# Minibinder variants against a TusE/DsrC/DsvC family sulfur relay protein

The target is a TusE/DsrC/DsvC family sulfur relay protein from Comamonadaceae.

Target sequence: MNQLNISAQSPKGLDFIHNRFDVDGFLIDSSVWNKTLAKQLAMQSDLHDLSDKHWEVIEIVRERYFSMGALPVMRLICKAAGINPDQAHHLFSSCKSLWQIAGLPNPGDEAISYMN

Starting binder: SEEEEYRRRYERRQRRMNAAIKRKLIRKLRPYLSKEELRRRARRFAEISFADAPEEEEELYREILRELLEEVDR

Modelled complex:
Amino acid sequence: MNQLNISAQSPKGLDFIHNRFDVDGFLIDSSVWNKTLAKQLAMQSDLHDLSDKHWEVIEIVRERYFSMGALPVMRLICKAAGINPDQAHHLFSSCKSLWQIAGLPNPGDEAISYMN
Amino acid sequence: SEEEEYRRRYERRQRRMNAAIKRKLIRKLRPYLSKEELRRRARRFAEISFADAPEEEEELYREILRELLEEVDR
Repeated sequence: MNQLNISAQSPKGLDFIHNRFDVDGFLIDSSVWNKTLAKQLAMQSDLHDLSDKHWEVIEIVRERYFSMGALPVMRLICKAAGINPDQAHHLFSSCKSLWQIAGLPNPGDEAISYMN
Repeated sequence: SEEEEYRRRYERRQRRMNAAIKRKLIRKLRPYLSKEELRRRARRFAEISFADAPEEEEELYREILRELLEEVDR
């Protein structure tokens, strides 16, 4: 009874972290986000170390999202972080990965279509 | 230049992405906020999103604002 065959039906990678993430890789409950979870999410994008500049960008993204409900274009995020676009590209591989690492909620299918 | 055109296309894509996110948020908040408050938020979002935009983006600004306000009224 208490041991349903749920784990046998789950993808092996998702048993590791799936109870907190949806099928698109976004955090289901933004309130549980913390730096440990952000590091785990970064590893999925082969980002194994988050520098002070990574954290600066993550914090700016989180602040802007929770205050406005959306993000400005990446150029303005870079300006706020004191970096140029080449530096941002070296920090994060994609808009989607930054969104996931920052623990922002699933932005919806239309928005995801622009992230790829 | 080619670099400037690439940047414009990239930023237009980002603005459309951010607008889609805002429309989804409007739909989520519509049962809880007045239409007047939602319109205020939509206009503020569009102003902030386009504050430093070149004049070539004026048509996109109007398109996005119209779509946001239509979302409020649905």

All structures and binding outcomes here are computational predictions, not measurements.

## Variant 1

The binder substitutions p.Lys22Glu and p.Leu25Lys are together predicted to be neutral. In the binder's first helix, Glu22 gives up the lysine's hydrogen bond to the backbone of target Met68, and Lys25 only grazes target Gly69, where leucine packed. These contacts seem dispensable, and the starting design remains the running best.

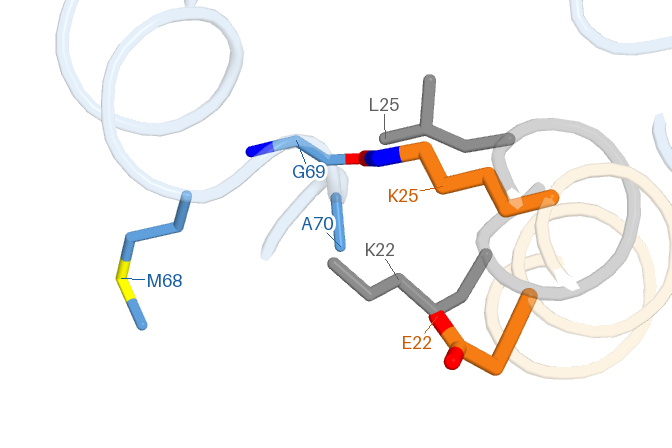
Binder p.Lys22Glu and p.Leu25Lys beside target Met68, Gly69 and Ala70, with old side chains gray, new ones orange and target residues blue. Dashes in these pictures mark polar contacts in a single prediction; only those that persist from model to model count as bonds in the text.

## Variant 2

p.Lys24His is expected to enhance affinity. Histidine keeps the packing against target loop residues Pro107 and Gly108 but loses the hydrogen bond to the Asn106 backbone. A flat ring may suit this proline-glycine surface better than a flexible chain. This becomes the running best.

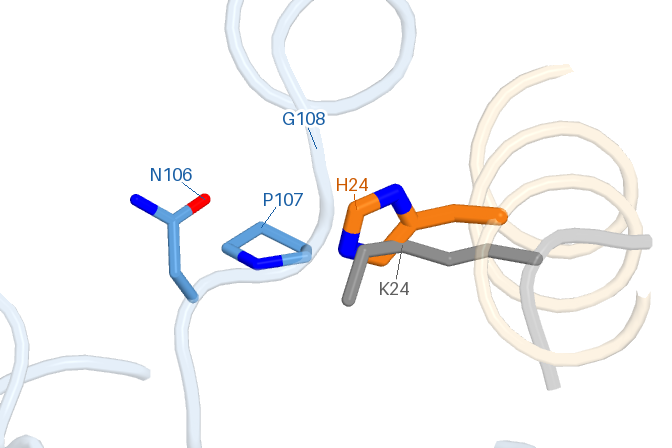
p.Lys24His beside target Asn106, Pro107 and Gly108.

## Variant 3

With p.Met17Leu and p.His24Ser, the modelled interface deteriorates sharply. No reliable pose emerges, so the new contacts are unknown. Met17 had lain against target Cys95, Ala111, Tyr114 and Met115, and His24 against the Pro107 loop; shortening either could be responsible.

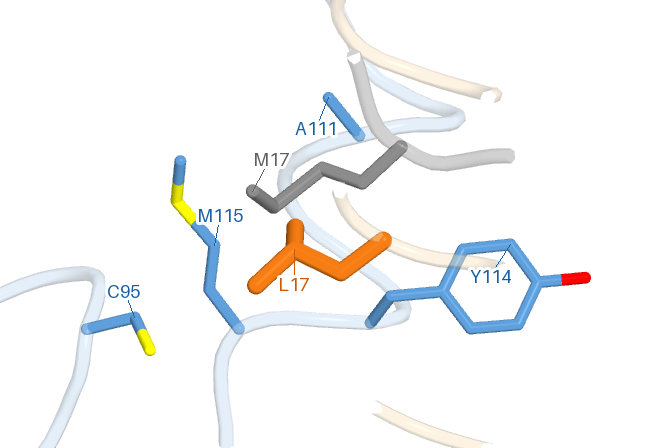
p.Met17Leu with target Cys95, Ala111, Tyr114 and Met115.

## Variant 4

The pair p.Glu11Gly and p.Gln14Asn is predicted to weaken binding severely, leaving the binder's placement uncertain. Glycine cannot replace Glu11's salt bridge to target Arg75 and tends to destabilize helices. Asparagine may be too short to reach the target Met74 backbone, to which Gln14 was hydrogen-bonded.

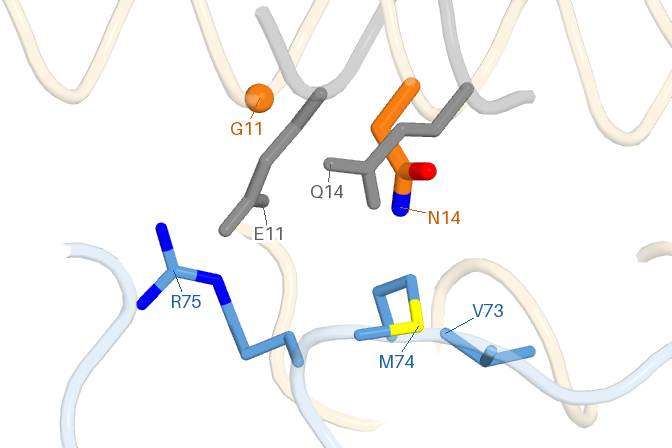
p.Glu11Gly and p.Gln14Asn near target Val73, Met74 and Arg75.

## Variant 5

Combining p.Arg15Val and p.Ile21Phe underperforms badly in silico. Val15 removes a positive charge near target Arg75 but loses most of the packing on Val73. Phe21 keeps the isoleucine's contacts with target Trp99 and Pro107 and trades Ala111 for Tyr65. The ring may be too bulky, though the two effects cannot be separated.

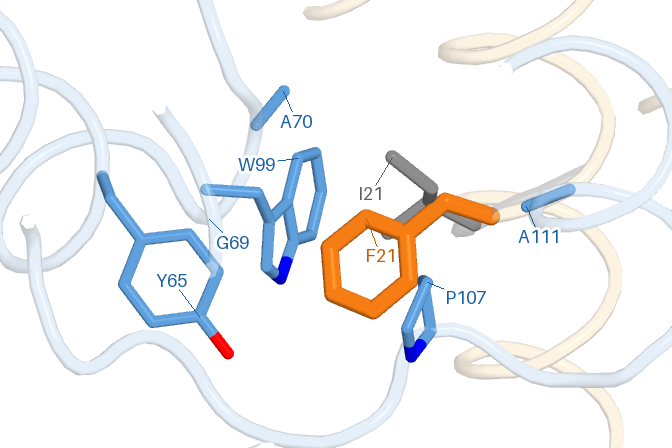
p.Ile21Phe among target Tyr65, Trp99, Pro107 and Ala111.

## Variant 6

p.Ile21Tyr with p.His24Tyr is expected to reduce affinity greatly. Tyr24 covers the same target residues as histidine, while Tyr21 leaves target Trp99 and Ala111, meets Leu71 and hydrogen-bonds to Tyr65. Further along, binder Gln14 loses its hold on target Met74, suggesting that the added bulk unseats the helix.

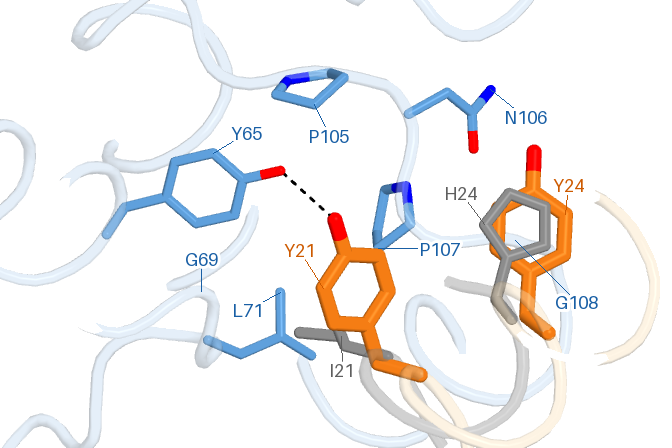
p.Ile21Tyr and p.His24Tyr with target Tyr65, Leu71, Pro107 and Gly108.

## Variant 7

Together, p.Glu11Leu and p.Arg15Lys are predicted to be strongly deleterious. Both original residues rested on target Val73, and the model now finds no dependable binding mode. Lysine preserves the charge at 15, so the likelier cause is that leucine cannot pair with target Arg75.

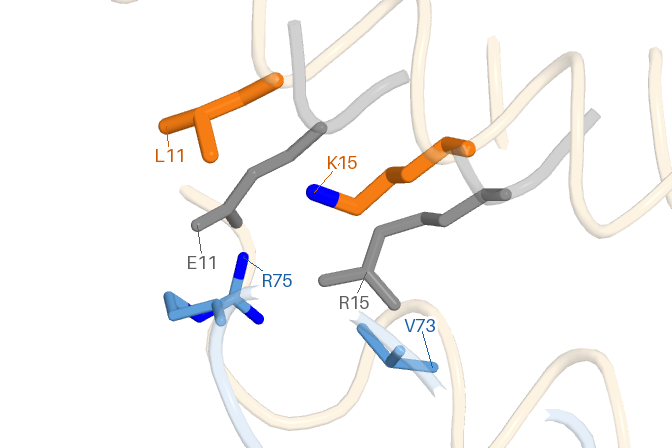
p.Glu11Leu and p.Arg15Lys near target Val73 and Arg75.

## Variant 8

The variant carrying p.Arg16Lys and p.Phe45His underperforms by a wide margin in silico. Lys16 still lies against target Tyr114, but His45, in the binder's second helix, contacts target Leu71 where phenylalanine contacted Ala70. The binder shifts, and its Glu11 and Gln14 stop packing on target Val73. A more polar ring may support this loop poorly.

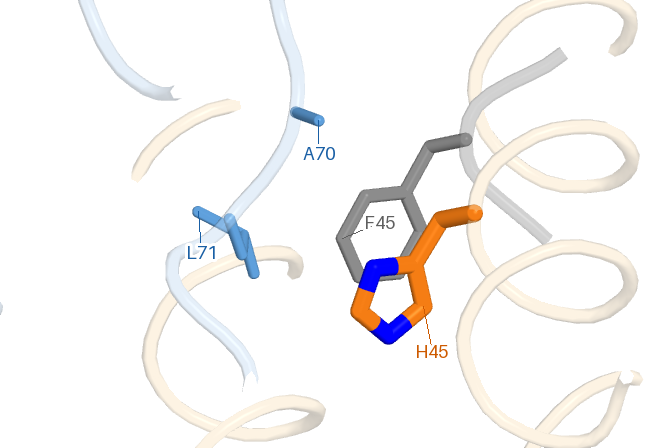
p.Phe45His beside target Ala70 and Leu71.

## Variant 9

p.Met17Arg and p.Asn18Leu are predicted to weaken binding drastically, and no credible pose remains. Arginine would bring charge into methionine's largely hydrophobic site, while a leucine side chain cannot make Asn18's hydrogen bond to the target Leu71 backbone. Either could be costly, and variant 2 remains the running best.

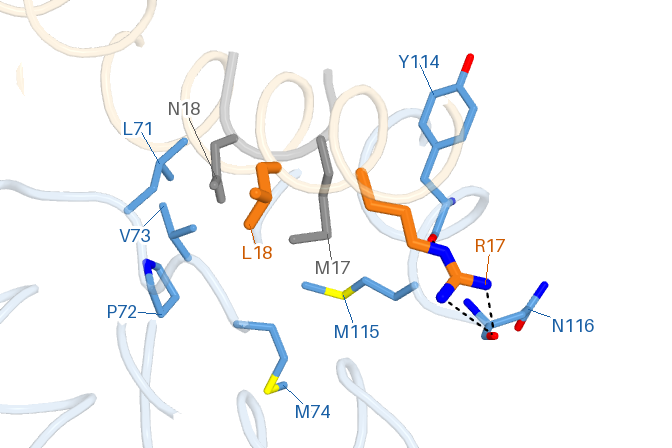
p.Met17Arg and p.Asn18Leu with target Leu71, Tyr114 and Met115.

## Variant 10

When p.Lys22Glu and p.Leu25Lys are retried, now alongside His24, the modelled interface improves. Position 22 is marginal to the interface before and after. Lys25 packs against target Tyr65 and hydrogen-bonds to the Gly69 backbone, residues that leucine only brushed, and binder Arg27 gains a salt bridge to target Glu110. Since the pair was neutral in variant 1, its value seems to depend on context. Both substitutions join the running best.

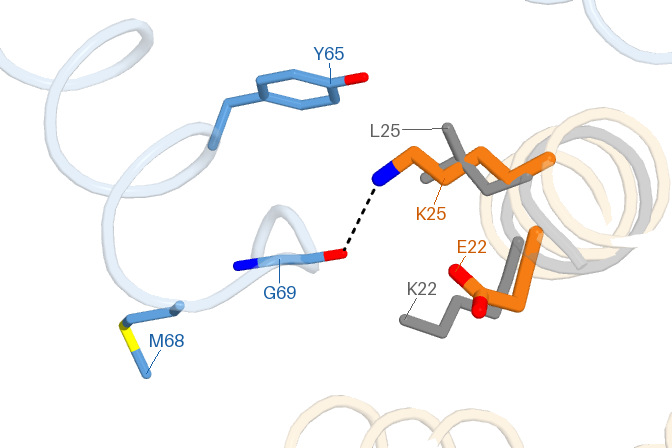
p.Lys22Glu and p.Leu25Lys beside target Tyr65, Met68 and Gly69.

## Variant 11

p.Glu11Asp with p.Lys25Met is expected to reduce affinity. Aspartate retains the contact with target Val73 and the salt bridge to Arg75. Met25 makes no lasting contact, and binder Arg27 parts from target Glu110. These losses may explain the decline, though the shorter acid could contribute.

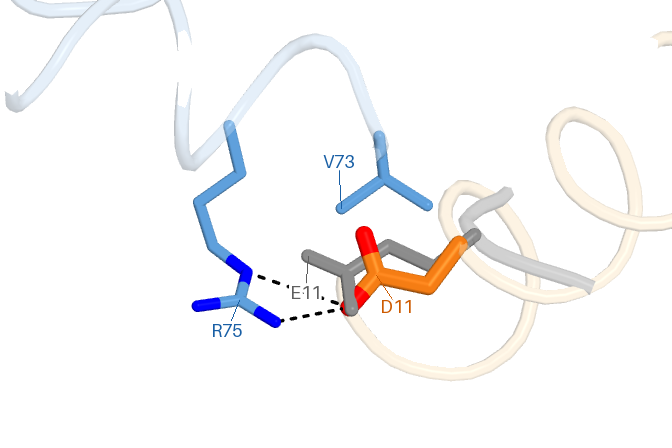
p.Glu11Asp with target Val73 and Arg75.

## Variant 12

The combination of p.Ile21Ser and p.Arg27Lys outperforms the running best in silico and replaces it. Serine stays against target Trp99 and Pro107 but loses Ala111, and Lys27 does not keep the salt bridge to target Glu110. Meanwhile binder Met17 reaches target Trp99, Arg13 regains a hydrogen bond to the target Tyr114 backbone, and Lys25 stops packing on target Tyr65. A smaller residue at 21 may let the helix settle, although neither substitution is tested alone.

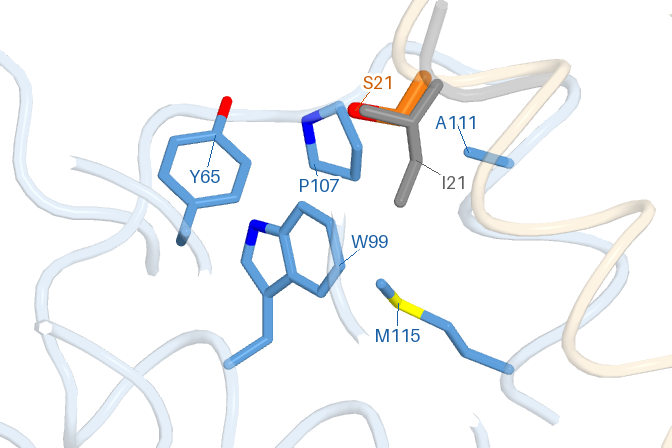
p.Ile21Ser among target Tyr65, Trp99, Pro107 and Ala111.

## Variant 13

On its own, p.Met17Leu is predicted to be neutral. Leucine loses target Cys95 and Ala111 but keeps Trp99, Tyr114 and Met115, apparently enough hydrophobic contact. This points toward p.His24Ser as the problem in variant 3, though the backgrounds differ. Met17 is retained.

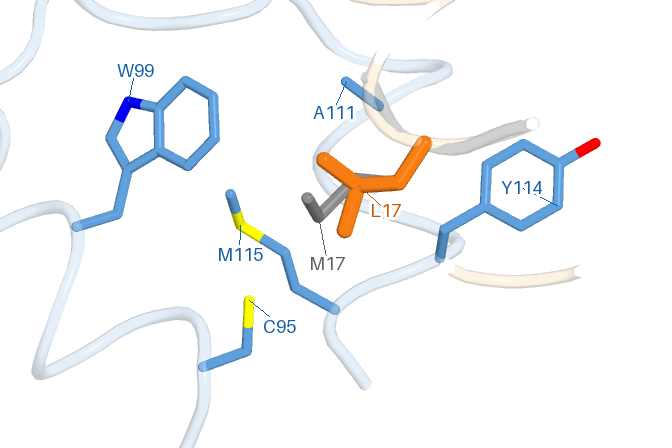
p.Met17Leu with target Cys95, Trp99, Ala111, Tyr114 and Met115.

## Variant 14

p.His24Val is predicted to weaken binding. Valine only skims target Pro107 and Gly108, probably because it lacks the ring's reach and flat face. A salt bridge from binder Asp52 to target Arg75 appears but does not compensate.

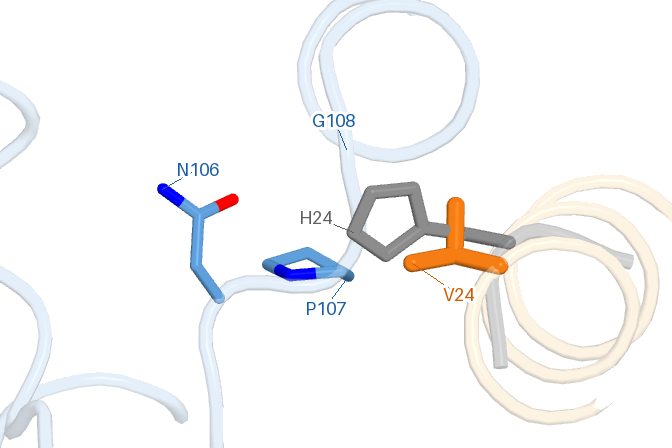
p.His24Val beside target Asn106, Pro107 and Gly108.

## Variant 15

p.Glu11Ser alone is expected to reduce affinity sharply. Serine loses the salt bridge to target Arg75 and most of the contact with Val73. This is the clearest evidence for an acid at 11, and it fits the results with glycine and leucine.

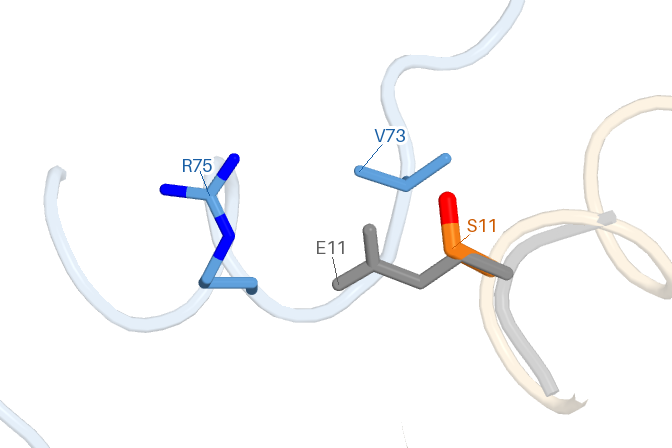
p.Glu11Ser near target Val73 and Arg75.

## Variant 16

With p.Glu11Arg and p.Asp52Gly, the modelled interface deteriorates markedly. Arg11 makes no stable contact and is presumably repelled by target Arg75. Gly52, in a binder loop, gives up the aspartate's packing on target Leu76, so both acids near Arg75 are gone.

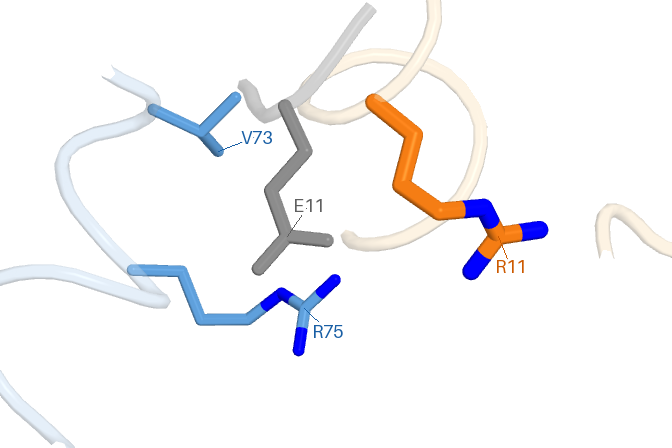
p.Glu11Arg near target Val73 and Arg75.

## Variant 17

p.Ser21Gln is predicted to be deleterious. Glutamine keeps the contacts with target Trp99 and Pro107 and adds a hydrogen bond to Tyr65, so the contacts alone do not explain the decline. Crowding would be consistent with the phenylalanine and tyrosine results.

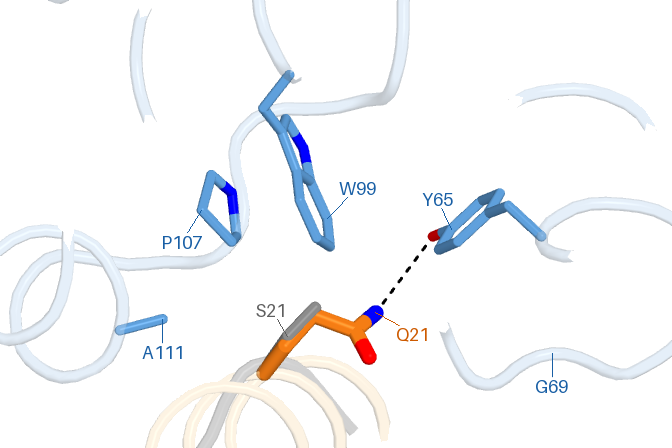
p.Ser21Gln among target Tyr65, Trp99, Pro107 and Ala111.

## The final design and what the predictions favor

The best design overall is variant 12, carrying p.Ile21Ser, p.Lys22Glu, p.Lys24His, p.Leu25Lys and p.Arg27Lys. It far outperforms the starting binder in silico, and its interface is modelled with confidence.

Final binder: SEEEEYRRRYERRQRRMNAASERHKIKKLRPYLSKEELRRRARRFAEISFADAPEEEEELYREILRELLEEVDR

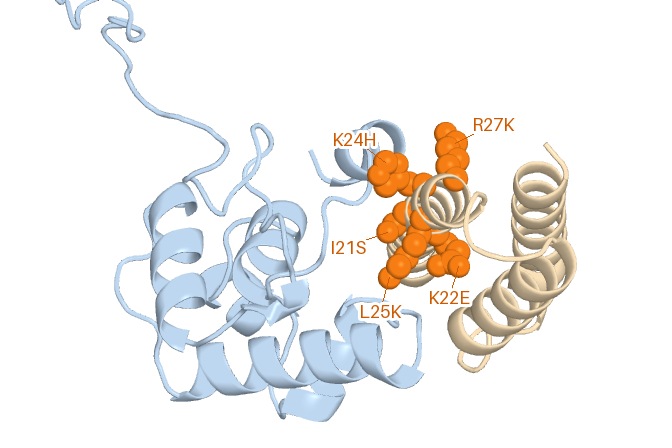
The final complex, with the target pale blue, the binder pale orange and side chains that differ from the start as orange spheres.

The predictions favor a binder whose first helix carries most of the interface. They call for an acid at binder position 11 facing target Arg75, a hydrophobic methionine or leucine at 17 against target Trp99, Tyr114 and Met115, and histidine at 24 over target Pro107 and Gly108. Small serine seems to suit position 21, and Glu22 with Lys25 helps once His24 is present.

Binder Arg13, Gln14 and Asn18 hydrogen-bond to the target backbone, Arg23 pairs with target Glu110, and Phe45 and Ile48 pack against target Ala70. These look worth keeping, though none is tested alone.

The predictions argue against neutral or positive residues at 11, bulky ones at 21 and short ones at 24, and more tentatively against charge at 17 or a polar ring at 45.